# Reading a minibinder interface on a MurR/RpiR regulator, swap by swap

The target is a MurR/RpiR family transcriptional regulator from Mesorhizobium, possibly just one domain of it: MKSLGLKDKPKSLHEIKTAIAKREVRLSPALEKVARQALERPEIVAFESAAEIANRCSVSTTALTRLARCFGFSTFREMKKVFQDNLRSGSARFATQAPKIVRSVQPG

The starting design is an 88-residue minibinder: SEEEEEKIVEEIKKALRRIARAMRRIRKAGEKSPLVEEIKEILYEASEISEKIVRNKDLDNEEKKESLEVLLDALLNILEKLEAALEA

Folding the sequences together gives this model.
Amino acid sequence: MKSLGLKDKPKSLHEIKTAIAKREVRLSPALEKVARQALERPEIVAFESAAEIANRCSVSTTALTRLARCFGFSTFREMKKVFQDNLRSGSARFATQAPKIVRSVQPG
Amino acid sequence: SEEEEEKIVEEIKKALRRIARAMRRIRKAGEKSPLVEEIKEILYEASEISEKIVRNKDLDNEEKKESLEVLLDALLNILEKLEAALEA
Repeated sequence: MKSLGLKDKPKSLHEIKTAIAKREVRLSPALEKVARQALERPEIVAFESAAEIANRCSVSTTALTRLARCFGFSTFREMKKVFQDNLRSGSARFATQAPKIVRSVQPG
Repeated sequence: SEEEEEKIVEEIKKALRRIARAMRRIRKAGEKSPLVEEIKEILYEASEISEKIVRNKDLDNEEKKESLEVLLDALLNILEKLEAALEA
């Protein structure tokens, strides 16, 4: 009996964030910026077209496909479904609070 | 497929109304949860997102259907949580 493989496509935004943080995925500086923007505003990825997302990030739609393939997705549309599933859990609007948290913990 | 989109939009509108009614009942019962205020923000944005999806010429019909279904599913999940809170 063969155990389940450990190299699977990310199934959640948490796994995407973790893969970046642990350097399990190598992203160019441009693609890393796109990934960070996507994780800060996951509703944009979930609901907008690839063309609109590329325009917001100042990249080509080809760059979005390359980003998806870095994580093991075949297409950007597959990656988009992970962002959509995140919204279904009701947590998408509040994902990625790190920049805001830094501001709110300033000494008063 | 346009008919499917319209049906999903109507279900979204129904879900939004049910959520609004549940929220009013929670507030009338004296609950002042930060979660309630966050859900109000989501309700406002959900209406705008629904309209943007329908009008988006860069989305094909399947993408529009998928996006509207995701929005509906998220709203129904919120409603379930609100209804559970009302039972407590």

The site includes the target's aromatic F47 and F94, nonpolar L87, and charged E52, R77, K80, R88 and R93. The binder meets it with helices 2 and 3 and the loop between them.

All structures and binding outcomes here are computed, with no measured affinities behind them. Each step makes one or more swaps in the parent sequence, meaning the best binder so far, and is compared with it.

## Step 1: E62Q

E62Q leaves predicted binding about the same. Glutamate and glutamine at this helix 3 position both just graze the target's R77, so the charge seems dispensable. The binder's E66 gains a salt bridge to the target's K81 without clear benefit, and the swap is not kept.

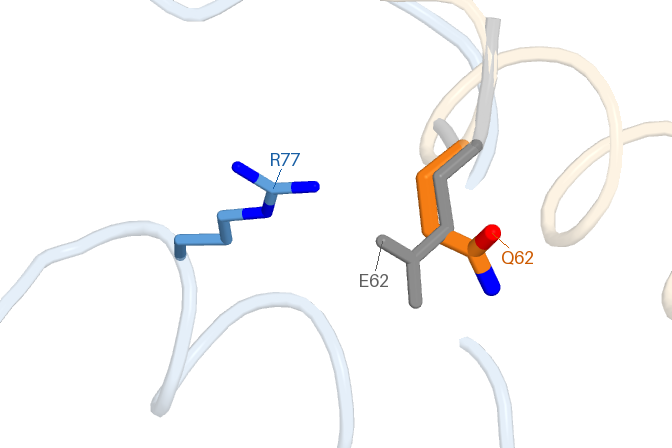
E62Q near the target's R77, with the old binder overlaid on the new pose: old side chain gray, new one orange, target residues blue. Here and below, any dashes link polar atoms that lie close in one sampled model; some don't hold up in repeat predictions, and the text doesn't count them.

## Step 2: E38P, I49V, D60E

With E38P, I49V and D60E, predicted binding is weaker, and the complex cannot be modelled reliably. In the parent, I49 rests against the target's F47 and D60 pairs with its R77, while E38 has no lasting partner. Proline could disturb helix 2, valine shortens a nonpolar contact, and glutamate moves a charge outward. Any of these might be responsible.

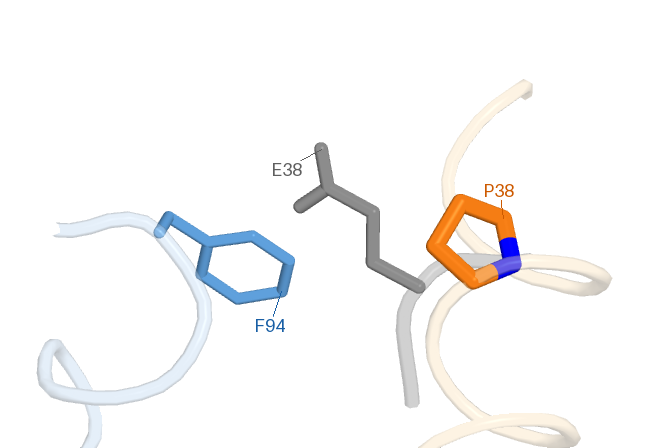
E38P and the target's F94, with the variant placed on the parent's pose.

## Step 3: D58G, E62L, D73E

Together, D58G, E62L and D73E are expected to hurt. No dependable pose emerges. Glycine removes an acid near the target's like-charged E52, but may loosen the loop. Leucine replaces a marginal contact, and the longer acid at 73 could upset a salt bridge to the target's R88. Their effects cannot be separated.

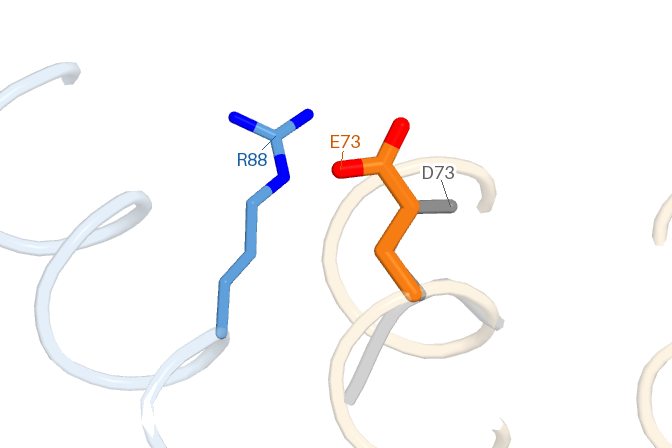
D73E beside the target's R88, overlaid on the parent's pose.

## Step 4: S67A

S67A makes predicted binding stronger. Serine in helix 3 lightly touches the target's A46, F47 and Q84, and alanine brushes only A46 and F47. The contacts alone don't explain the gain. Alanine favors helices, and losing a hydroxyl beside nonpolar groups may also help. This becomes the parent sequence.

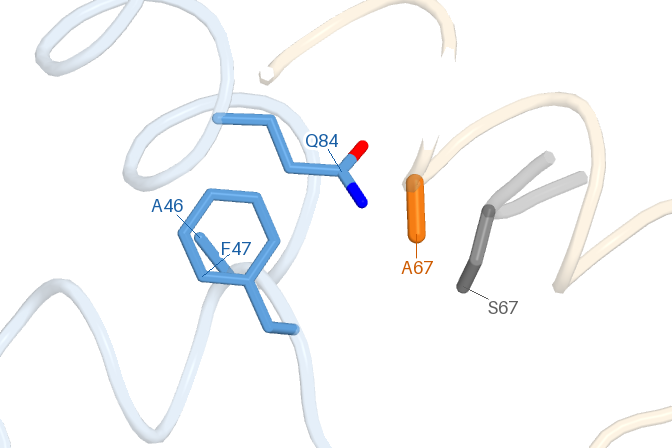
S67A among the target's A46, F47 and Q84.

## Step 5: E63W

Predicted binding is much weaker with E63W, which leaves no credible pose. The helix 3 glutamate lies against the target's R77, with K80 nearby. Tryptophan removes a negative charge from this basic patch and adds a large ring, so lost attraction and crowding are both plausible causes.

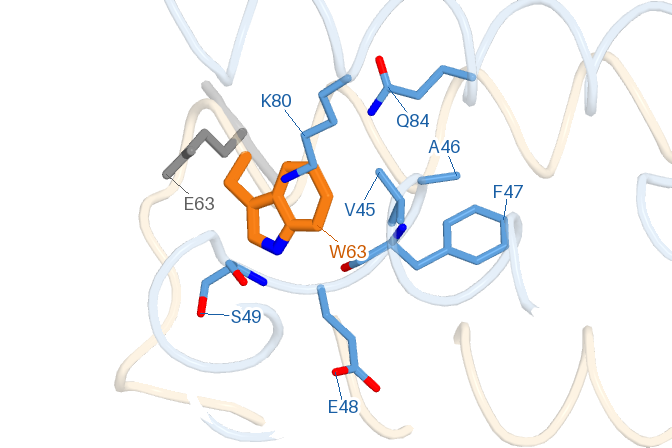
E63W near the target's F47, S49 and K80, overlaid on the parent's pose.

## Step 6: A88Q

A88Q makes little difference to predicted binding. The binder's last residue goes from having no regular partner to hydrogen bonding with the target's Q106. A bond between two chain ends, both probably mobile and wet, may be worth little. The parent stays.

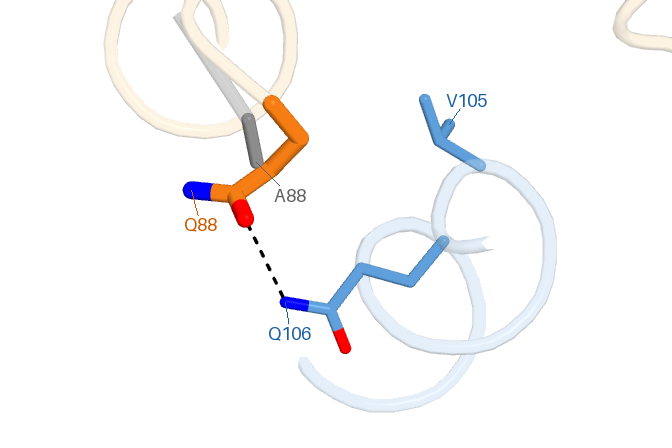
A88Q by the target's V105 and Q106, with the old binder overlaid on the new pose.

## Step 7: E31A, E45L, E63M

The combination of E31A, E45L and E63M is expected to hurt badly, and its placement on the target is uncertain. E31 only skims the target's Q106, but E45 in helix 2 forms a salt bridge with its R93, and E63 lies along its R77. Stripping acids from beside these arginines is a likely cause, though no swap is isolated.

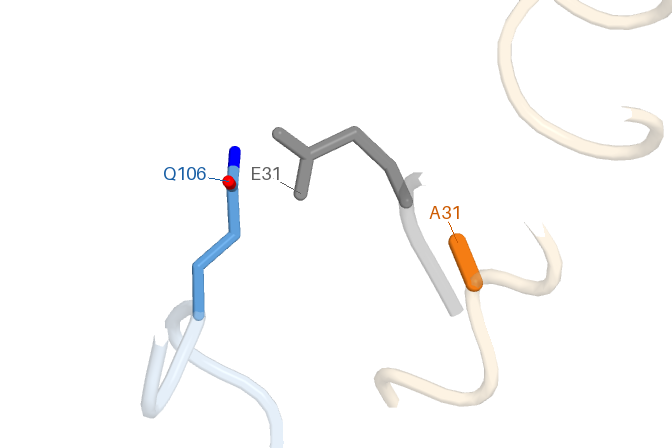
E31A and the target's Q106, overlaid on the parent's pose.

## Step 8: E38F

E38F gives weaker predicted binding. Glutamate in helix 2 hardly reaches the target's Q97, whereas phenylalanine presses against both R93 and Q97. The added contact doesn't account for the loss. Perhaps this polar edge is a poor home for a greasy ring.

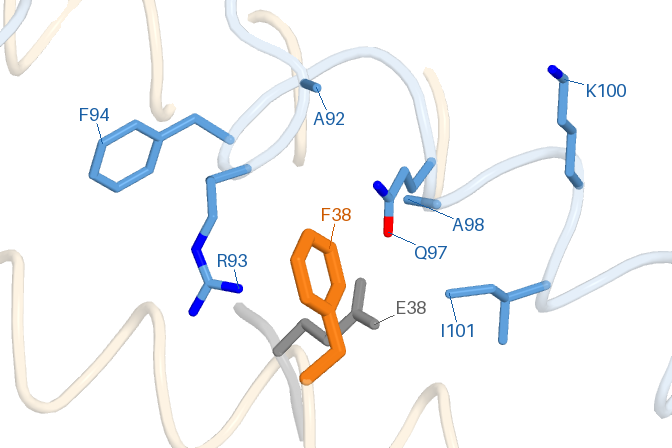
E38F next to the target's R93, F94 and Q97.

## Step 9: I39T, N56R, D60Y

Predicted binding is far weaker after I39T, N56R and D60Y, with no trustworthy pose. I39 has no consistent target contact, but the loop residues do: N56 hydrogen bonds to the target's E52, and D60 pairs with its R77. Arginine could complement E52 in principle, yet both loop replacements are bulky and tyrosine lacks the charge. The blame is unresolved.

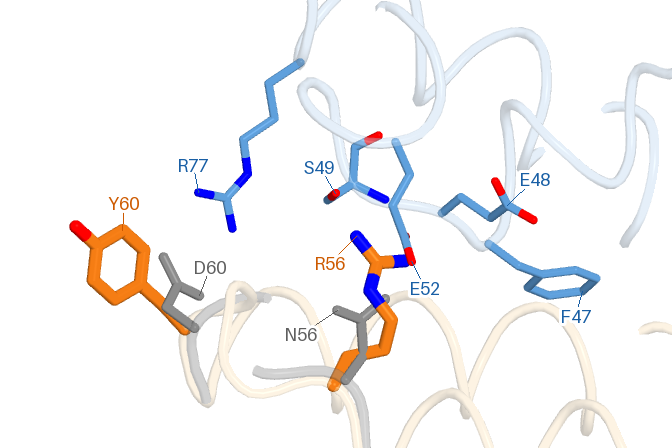
N56R and D60Y near the target's S49, E52 and R77, overlaid on the parent's pose.

## Step 10: D60N

On its own, D60N is expected to hurt. Asparagine has nearly the shape of aspartate, but the salt bridge to the target's R77 disappears. The binder also shifts, taking its E63 off R77 and its I78 off the target's F94. This suggests that the charge at 60 helps hold the whole binder in position.

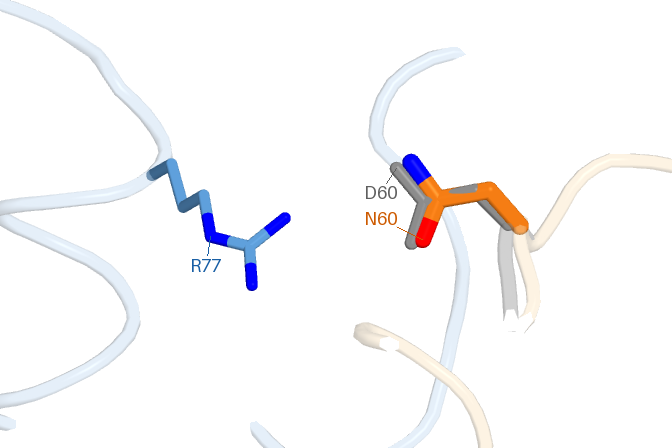
D60N and the target's R77, with the old binder overlaid on the new pose.

## Step 11: E31I, S33P, P34E

E31I, S33P and P34E leave predicted binding essentially unchanged. Positions 31 and 33, in the loop before helix 2, give up faint contacts with the target's Q106 and S104, and 34 stays clear of the target. The pose moves, bringing the binder's L71 and A74 onto the target's F94 but breaking the bridge from E45 to the target's R93. These changes may cancel, and the parent is retained.

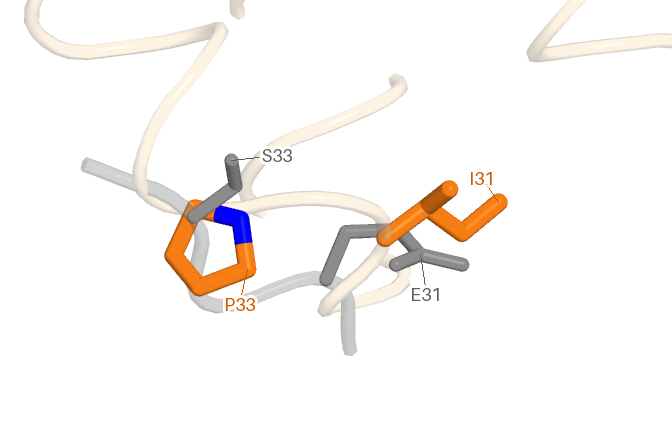
E31I and S33P, with the old binder overlaid on the new pose and no target residue close enough to draw.

## Step 12: E31D, D58S, L71R

With E31D, D58S and L71R, predicted binding is much weaker and the pose is unresolved. The first two swaps alter a glancing contact with the target's Q106 and remove an acid near its E52. L71R is the main suspect, though unproven, because it puts a charge where leucine in helix 3 covers the target's F47.

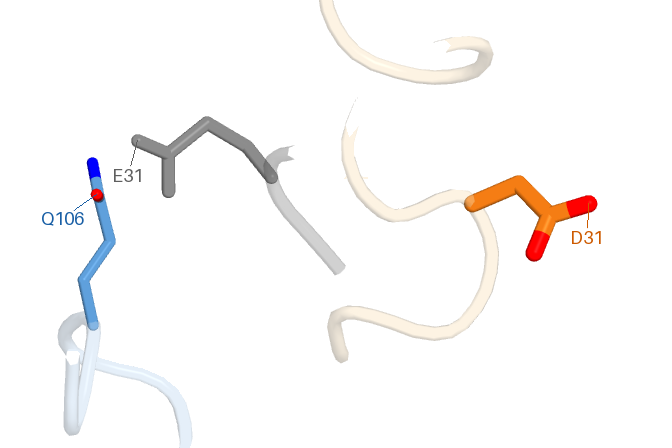
E31D near the target's Q106, overlaid on the parent's pose.

## Step 13: E31S, E62Q, L71V

E31S, E62Q and L71V together make predicted binding much stronger. S31 loses the light touch on the target's Q106, and Q62 still skims its R77. Where L71 meets only the target's F47, V71 meets both F47 and F94.

The binder settles differently. Its E41 gains a salt bridge to the target's R93, and its E45 lies against F94 and hydrogen bonds to that residue's backbone, while its I78 leaves F94. The smaller valine may let the ring nestle between the helices. E62Q alone was neutral in step 1, but the credit still belongs to the set, and all three swaps enter the parent sequence.

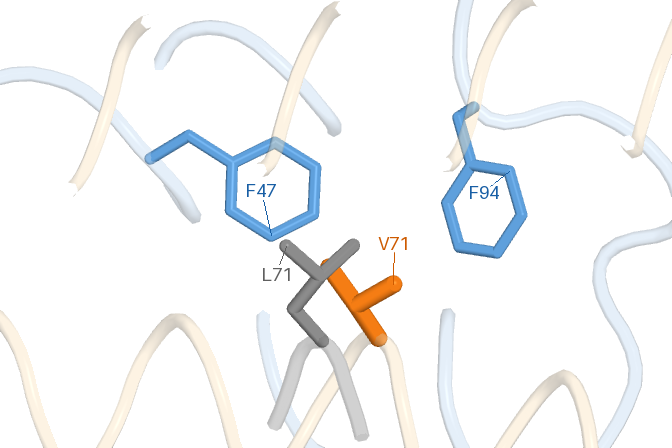
L71V with the target's F47 and F94.

## Step 14: A74V

A74V is expected to help. Alanine in helix 3 contacts the target's R88 and F94, while valine contacts L87 and F94. The branched side chain probably fills this nonpolar space more fully. The swap is carried forward.

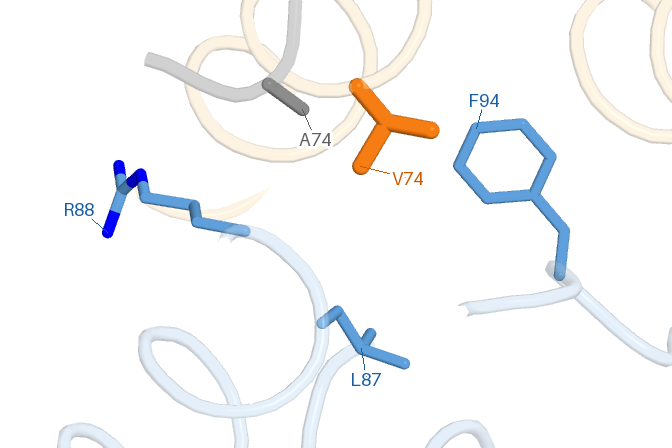
A74V among the target's L87, R88 and F94.

## Step 15: R17Y, V70Y, V74Q

R17Y, V70Y and V74Q leave predicted binding far weaker, with no convincing pose. R17 in helix 1 has no steady partner on the target. V70 fits against the target's F47, Q84 and L87, and V74 against its L87 and F94. Tyrosine may overfill the first space and glutamine may be too polar for the second, but neither is tested alone.

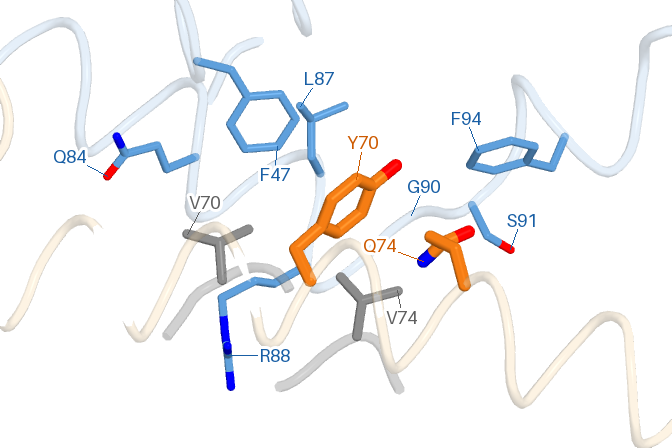
V70Y and V74Q near the target's F47, Q84, L87 and F94.

## Step 16: K52R, V71L, A88Q

Combining K52R, V71L and A88Q is expected to hurt severely. Binder positions 52 and 88 make no lasting target contact before or after. Leucine at 71 keeps the target's F47 but loses F94, and the binder shifts. Its E41 and I42 let go of the target's R93, and its E45 loses the hydrogen bond to the F94 backbone. This partly mirrors step 13 and points to valine at 71, although the accompanying swaps leave some doubt.

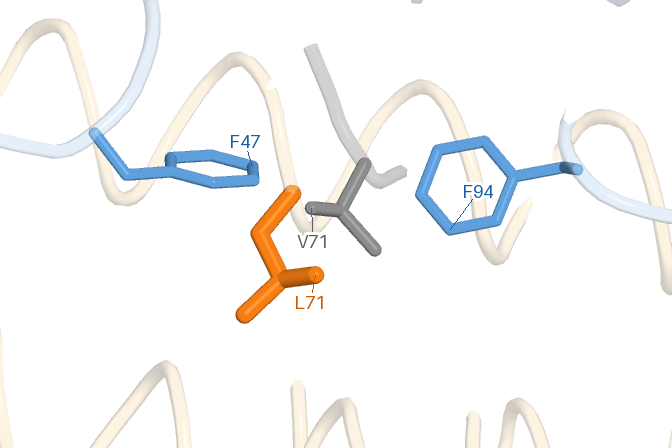
V71L beside the target's F47 and F94.

## Step 17: K40I, D60W, E63W

Predicted binding is much weaker with K40I, D60W and E63W, and no reliable complex is found. K40 has no regular target contact. D60 forms a salt bridge with the target's R77, and E63 now bridges both R77 and K80. Replacing these acids with large neutral rings probably explains the loss, in line with steps 5 and 10.

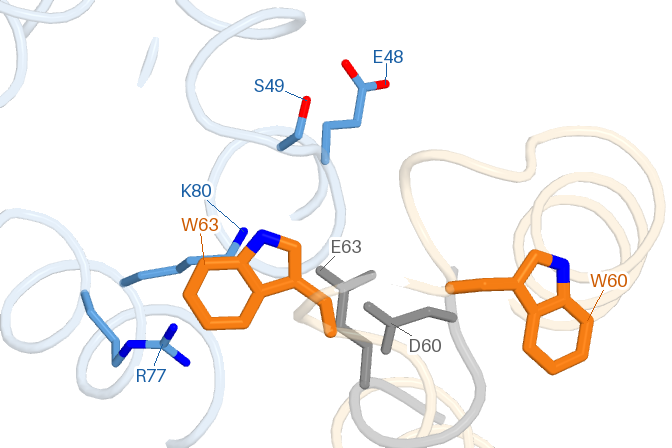
D60W and E63W near the target's S49, R77 and K80.

## What this target wants from a binder

The best design is the parent from step 14, carrying E31S, E62Q, S67A, L71V and A74V. Its modelled interface is confident, and its predicted binding is much stronger than that of the starting design.

Its sequence is: SEEEEEKIVEEIKKALRRIARAMRRIRKAGSKSPLVEEIKEILYEASEISEKIVRNKDLDNQEKKEALEVVLDVLLNILEKLEAALEA

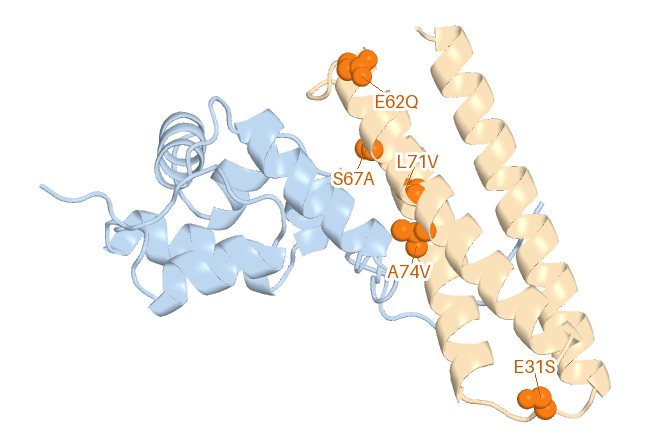
The final complex, with the target pale blue, the binder pale orange and side chains changed from the start as orange spheres.

The predictions favor a closely fitted nonpolar center around the target's F47, L87 and F94. Binder helix 2 supplies I42, A46, I49 and I53, and helix 3 supplies V70, V71 and V74. Size appears to matter in both directions: valine beats alanine at 74, yet seems preferable to leucine at 71. Alanine is favored over serine at 67.

Around that center, the models favor acids facing the target's basic residues. The best evidence is for binder D60 and E63, opposite the target's R77 and K80. Binder E41 and E45 pair with the target's R93, E66 with its K81, and D73 with its R88, though none of these acids is swapped alone.

The predictions argue against neutralizing 60 or putting bulk in place of the acid at 63 and, less directly, against large or polar side chains in the center. Extra contact at the edge is not enough: a new hydrogen bond from binder position 88 brings no predicted gain, and phenylalanine at 38 is expected to hurt.